# Nanobody replacements at the interface with ribosomal protein bS16

The target was small ribosomal subunit protein bS16 from Gammaproteobacteria.

Target sequence: MLNIKLSKIGRKNKISYRIVVASSKSSKNSKFIEKIGFFNPFDKKNQFNININRFIYWKKCGSKISNRVKFIINKFHYLK

Starting nanobody, numbered sequentially along the chain: QVQLQESGGGLVQAGGSLRLSCAASGSSFRTYDFGWYRQAPGKQRELVAVIIGERDADADSVKGRFTISRDNAKNTVYLQMDSLRPEDTAVYYCNAFYLFDDDEDYWGQGTQVTVSS

The predicted pose of the binder on its target:
């Protein structure tokens, strides 16, 4: 089963995230099929991006979207 | 439930421009996300542009030439197609969907775009 999820990177006080497609069977956080975006909560000028075309592709392949990814997309694409 | 009807297709010369319209009827236009797909004979239907909330993107196959937009006041979605090429010849379909739900997508009947050399 495929998941679209956040993959943590960076230091304890400056945490950043990759938005990745990964198998649910993978036990390693660094193992993923494709990076499709990022969420950098501490970079107010470039806080979030997602490759929309790759996101739609993997969603149509049946990927489960994590609640954290849903929240971030909702915040940045739908809410003001 | 939403019903979609495309218009604006036709014959255009290469290098030209065309704007497709997708009129939506029914309830809750503002709750949907939208995409434009195309299907040429013998090929699979492919995404060419999508708008998710306030953010839009085109596919690599049309890289910088197509722009999707929406007008919530008119319940209409547009596809602006510029620098048209013969390989853009296809039936173009409007698609309405909910990004986070597995519910059934809604599709229009399609409009033919033919680009002559």
């Amino acid at each position: 089963m495929l998941n679209i999820k956040l993959s943590k990177i960076g230091r304890k006080n400056k945490i950043s995230y990759r938005i990745v497609v990964a198998s649910s069977k993978s036990s390693k956080n660094s193992k993923f099929i494709e990076k499709i975006g990022f969420f950098n909560p501490f970079d107010k000028k470039n806080q979030f991006n997602i490759n929309i075309n790759r996101f739609i592709y993997w969603k149509k392949c049946g990927s489960k979207i994590s609640n954290r990814v849903k929240f971030i997309i909702n915040k940045f694409h739908y809410l003001k | 439930q939403v019903q979609l009807q495309e218009s604006g297709g036709g014959l255009v010369q290469a290098g030209g421009s065309l704007r497709l319209s997708c009129a939506a009827s029914g309830s809750s236009f503002r709750t949907y996300d939208f995409g434009w797909y195309r299907q040429a004979p013998g090929k699979q239907r492919e995404l060419v542009a999508v708008i998710i909330g306030e953010r839009d993107a085109d596919a690599d196959s049309v890289k910088g030439r197509f722009t999707i937009s929406r007008d919530n006041a008119k319940n209409t979605v547009y596809l602006q197609m510029d620098s048209l090429r013969p390989e853009d010849t296809a039936v173009y379909y409007c698609n309405a969907f909910y990004l986070f739900d597995d519910d059934e997508d809604y599709w229009g009947q399609g409009t033919q775009v033919t680009v002559s050399s």

All structures and binding outcomes were predicted from modelled interfaces, not measured.

## D33E, D56Y and F97L

The first mutant combined D33E in CDR1, D56Y in CDR2 and F97L in CDR3. The starting nanobody, which served as the template, had no reliable binding mode from which to assign contacts. The replacements weakened predicted binding. The mutant's placement was also uncertain, leaving the loss unexplained.

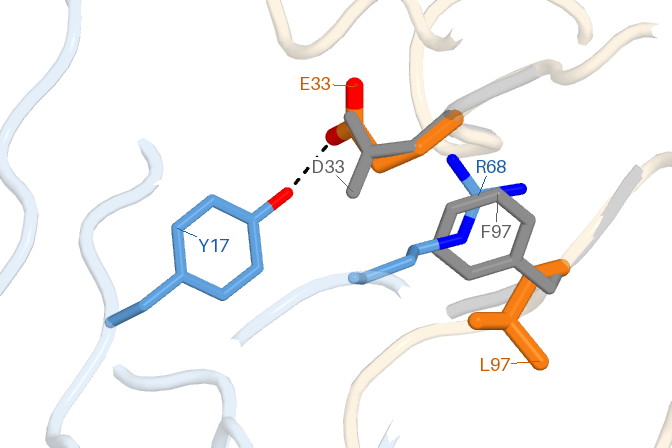
D33E and F97L with target Y17 and R68, the old binder overlaid on the new pose (old side chains gray, new orange, target blue). Each close-up shows one of several predicted models, with close polar atoms joined by dashes; the text follows the consensus of the predictions, so the two can differ.

## D33T, V50F and D105S

D33T and D105S removed negative charges from CDR1 and CDR3, while V50F enlarged a CDR2 side chain. None of the old residues had assignable contacts. This mutant was a weaker predicted binder than the template, and its docking remained too uncertain to suggest why.

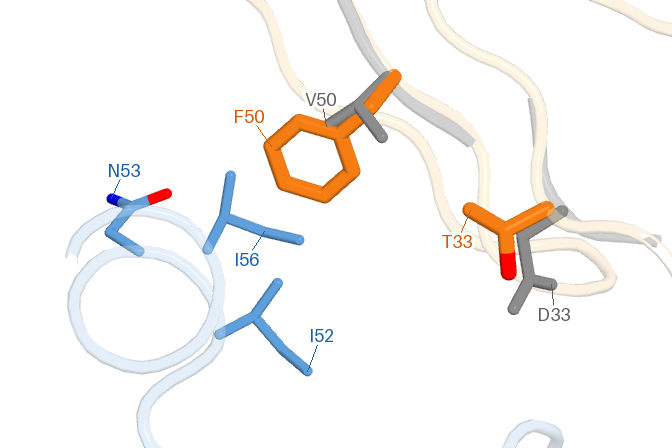
V50F and D33T with target I52, N53 and I56, the old binder overlaid on the new pose.

## D102Y

D102Y replaced a CDR3 aspartate, likewise without known partners, with tyrosine. It rendered the binder far more potent in the prediction, and the mutant became the template. In the now well-defined complex, Y102 lay against target K59 and hydrogen-bonded to the backbone of target S63. Tyrosine probably suited this site because its ring could cover the lysine's aliphatic stem while its hydroxyl offered a polar contact.

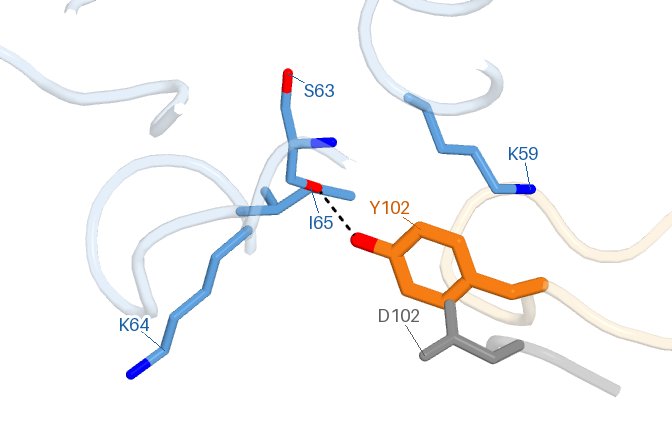
D102Y with target K59, S63, K64 and I65.

## G53R and D58Y

G53R and D58Y altered CDR2, where G53 grazed target H77 and Y78 and D58 had no persistent partner. With both in the sequence, predicted affinity was lower. R53 rested on target Y78 and the Y58 backbone bonded to target N53, but binder R55 traded its hydrogen bond to the target F76 backbone for one to H77. These contacts did not clearly explain the loss.

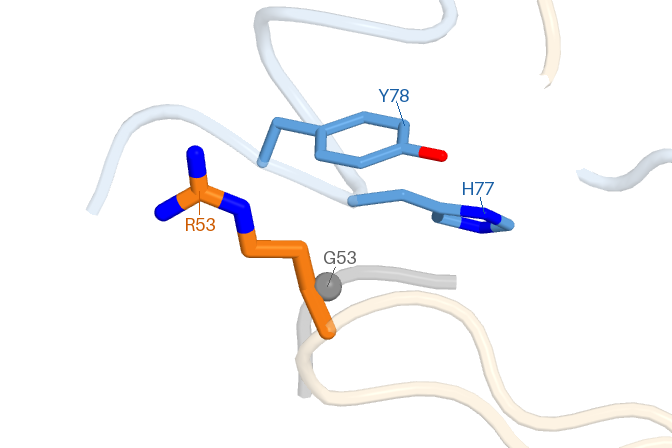
G53R with target H77 and Y78.

## V50I

V50I added a methyl group to a CDR2 valine that sat against target I52. The outcome was a large loss of predicted binding, and the complex could no longer be modelled reliably. Such sensitivity to a conservative replacement suggested little spare room at this position.

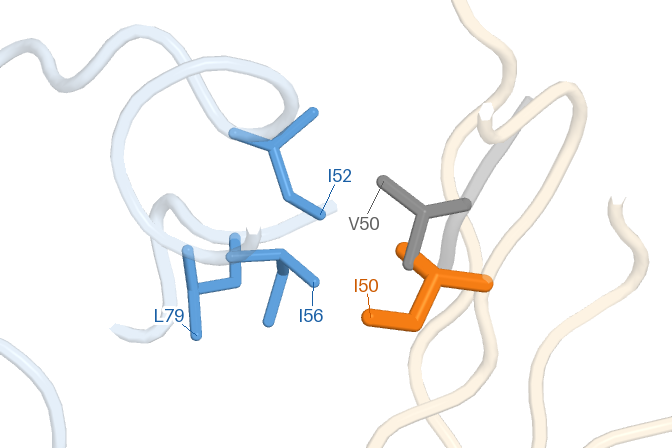
V50I with target I52, I56 and L79.

## I52V and G53V

I52V shortened the binder isoleucine that contacted target I52, H77 and Y78, and G53V added bulk to the neighboring glycine, which brushed the latter two. Bearing these replacements, the binder was predicted to bind much less strongly. V52 kept the same partners and V53 met target Y78, but binder D33 lost its hydrogen bond and packing with that tyrosine. The fit around it may have been disturbed by either replacement.

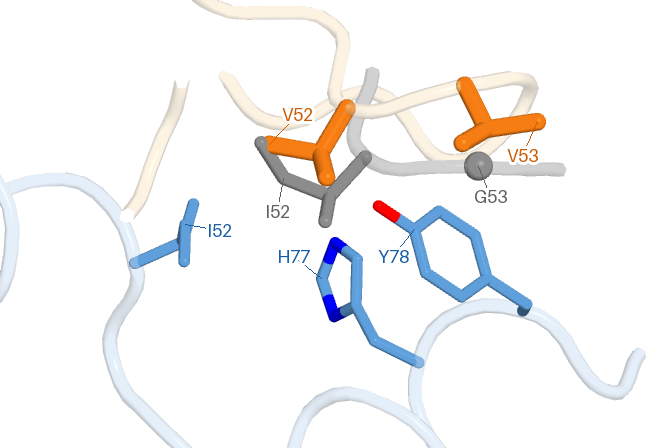
I52V and G53V with target I52, H77 and Y78.

## G53Q and D101S

G53Q changed the same lightly contacting glycine, and D101S changed a CDR3 aspartate whose backbone bonded to target K59. The pair left predicted binding essentially unchanged, and the template was retained. Q53 found no lasting partner, while S101 preserved the bond, as expected for a main-chain interaction. Binder D33 again lost target Y78, so that contact appeared dispensable here, perhaps offset by binder L47 and V50 reaching target I56.

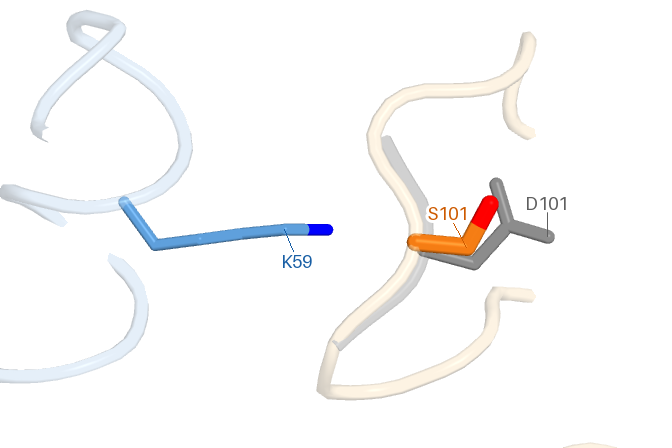
D101S with target K59.

## L99N and F100W

L99N and F100W altered adjacent hydrophobic CDR3 residues. L99 contacted target F55 and made a backbone hydrogen bond to K59, while F100 nestled among target F55, K70 and I73. The mutant was a far weaker predicted binder, with no dependable docking. A polar amide on a greasy surface, an oversized indole, or both could have been responsible.

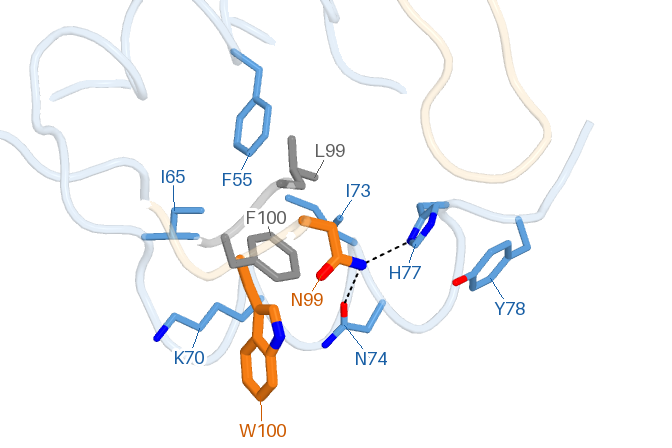
F100W and L99N with target F55, I65, K70, I73, N74, H77 and Y78.

## R55N and A59D

R55N and A59D both fell in CDR2. R55 lay along target H77 and bonded to the F76 backbone, whereas A59 only skimmed target N53. The replacements rendered the binder less potent in the model. N55 bonded to the target H77 backbone and D59 to target N53, but binder D33 disengaged from target Y78. The new polar contacts possibly failed to make up for arginine's reach and packing.

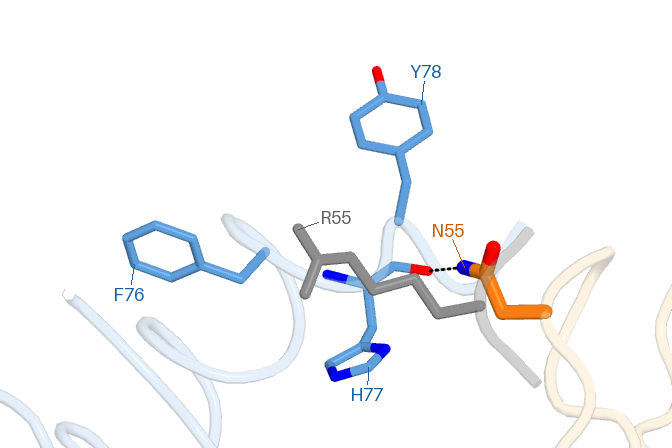
R55N with target F76, H77 and Y78.

## L99M, Y102F and D105S

L99M, Y102F and D105S changed CDR3 residues that respectively contacted target F55 and K59, contacted K59 and the S63 backbone, and formed a salt bridge with K60. Once they were in the sequence, expected affinity was much lower. No trustworthy complex emerged, perhaps because the loop lost a hydroxyl and a charge while its leucine changed shape.

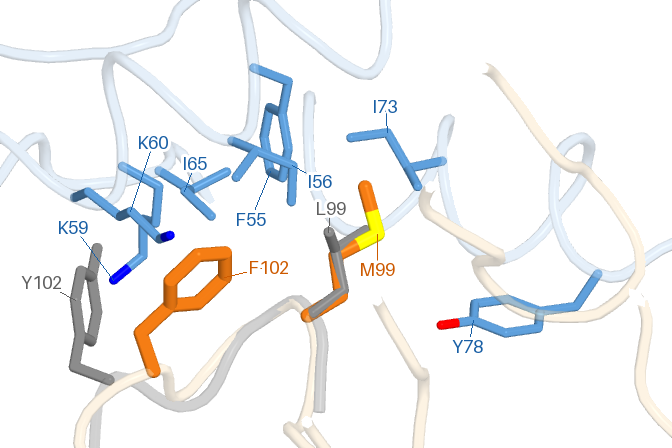
L99M and Y102F with target F55, I56, K59, K60, I65, I73 and Y78.

## I52V, Y102F and D105N

I52V trimmed the side chain touching target I52, H77 and Y78. Y102F altered the residue bonded to target S63, and D105N neutralized the partner of target K60. The outcome was a loss of predicted binding. V52 no longer reached target H77, F102 lay on target I56, K59 and K60 without the S63 bond, and N105 had no stable partner. Binder Y98 and L99 also lost their backbone bonds to target K59, suggesting that the hydroxyl, the salt bridge or both had helped position CDR3.

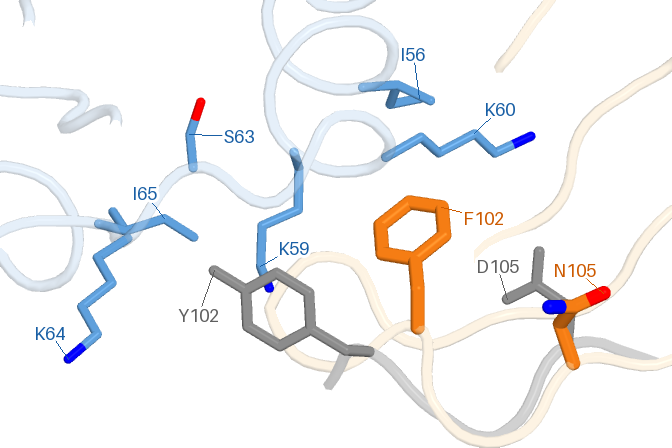
Y102F and D105N with target I56, K59, K60, S63, K64 and I65.

## A57S and F100L

A57S added a hydroxyl to a CDR2 residue with no regular contact, and F100L reduced the side chain lying on target F55, K70 and I73. Bearing both, the binder was predicted to bind more strongly and became the template. L100 kept those partners, S57 lightly touched target I52 and N53, and binder Y37 and N95 engaged target K60, although some CDR2 contacts lapsed. Leucine may have let CDR3 seat better, but its contribution could not be separated from serine's.

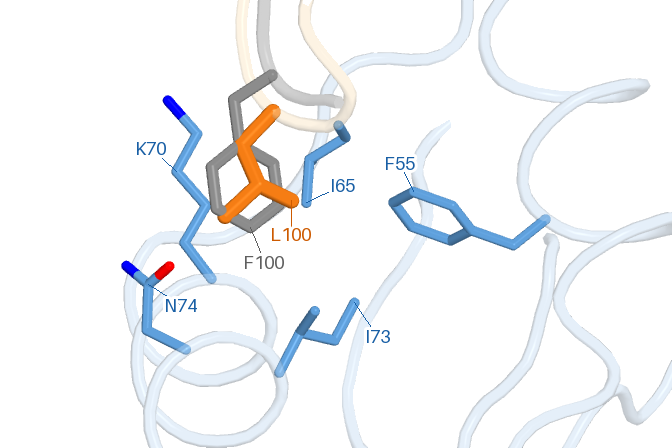
F100L with target F55, I65, K70, I73 and N74.

## F34V, G53R and D58Y

F34V in CDR1 was combined with G53R and D58Y. In this template, F34 made no sustained target contact, G53 grazed target Y78, and the D58 backbone bonded to target N53. The replacements strengthened predicted binding and were carried forward. R53 rested on target Y78, Y58 kept the backbone bond, binder S57 now bonded to target N53, and binder I52 regained target I52. Because G53R and D58Y had been unfavorable earlier, the gain probably depended on the inherited A57S and F100L, or on V34, which made no contact itself.

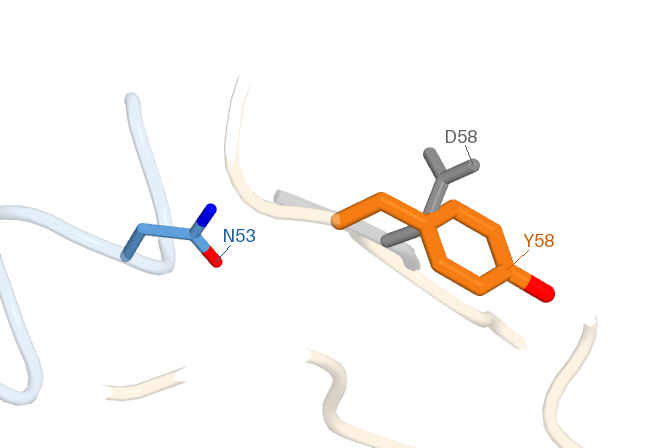
D58Y with target N53.

## S57G and L100F

S57G removed the side chain of the serine bonded to target N53, and L100F restored phenylalanine where leucine contacted target F55, K70, I73 and Y78. This mutant was a much weaker predicted binder than the template. G57 only brushed target N53, F100 missed target Y78, and binder Y102 lost its packing on target I65. The missing hydrogen bond and a less favorable CDR3 fit were both plausible causes.

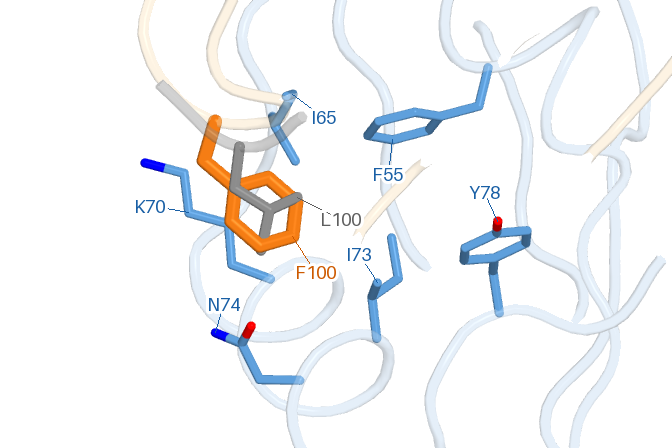
L100F with target F55, I65, K70, I73, N74 and Y78.

## L100P

L100P replaced the same leucine, lodged among target F55, K70, I73 and Y78. It rendered the binder far less potent in the prediction and left its placement unresolved. Proline probably lacked the reach to fill this site and may have distorted a loop whose neighboring residues bonded to target K59 through their backbone.

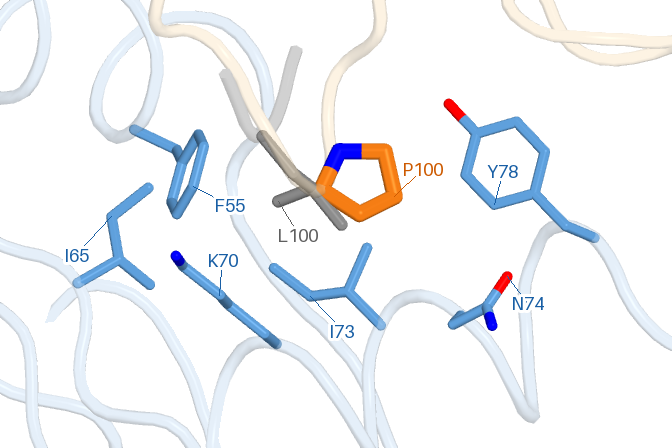
L100P with target F55, I65, K70, I73, N74 and Y78.

## D33S, R55H and F97L

D33S, R55H and F97L shortened residues in all three CDRs. D33 bonded to target Y78, R55 bonded to target F76 and H77, and F97 lay on target I56. With these replacements, computed affinity was much lower. No credible binding mode remained, possibly because several anchors were weakened together.

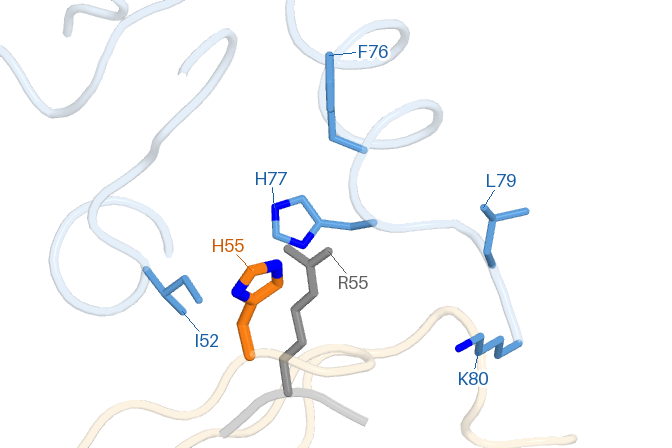
R55H with target I52, F76, H77, L79 and K80.

## Final design and target preferences

The best design carried F34V, G53R, A57S, D58Y, F100L and D102Y. It had a confidently modelled interface and far stronger predicted binding than the starting nanobody.

Final sequence: QVQLQESGGGLVQAGGSLRLSCAASGSSFRTYDVGWYRQAPGKQRELVAVIIRERDSYADSVKGRFTISRDNAKNTVYLQMDSLRPEDTAVYYCNAFYLLDYDEDYWGQGTQVTVSS

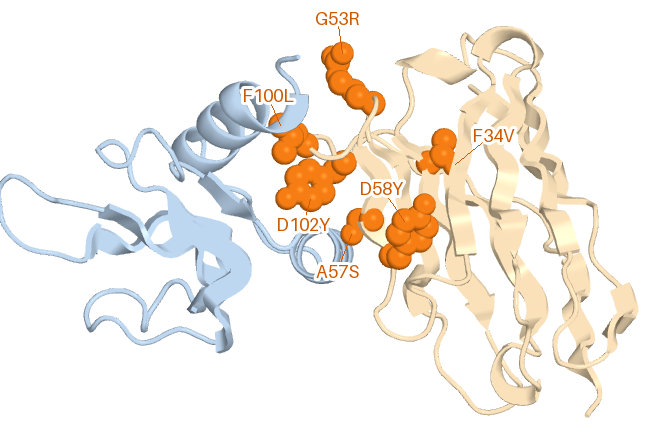
The final complex, with the target pale blue, the binder pale orange and side chains differing from the start as orange spheres.

The predictions favored hydrophobic side chains of closely matched size on the target's helical surface around I52, F55, I56, I73 and Y78. Binder V50, I52, F97, L99 and L100 filled this role. Tyrosine at binder position 102, the only replacement beneficial in isolation, covered target K59 and I65 and bonded to the backbone of the S63–I65 loop.

The favored polar partners were binder D105 and N95 for target K60, the CDR3 backbone for target K59, and binder S57 for target N53. At the other edge, the long side chain of binder R55 reached target F76 and H77, while binder D33 and R53 engaged target Y78.

The predictions most directly argued against isoleucine at binder position 50 and proline at 100. Combined replacements also cautioned against a polar residue at 99, large aromatics at 100, shortening I52 or R55, and removing the Y102 hydroxyl or D105 charge.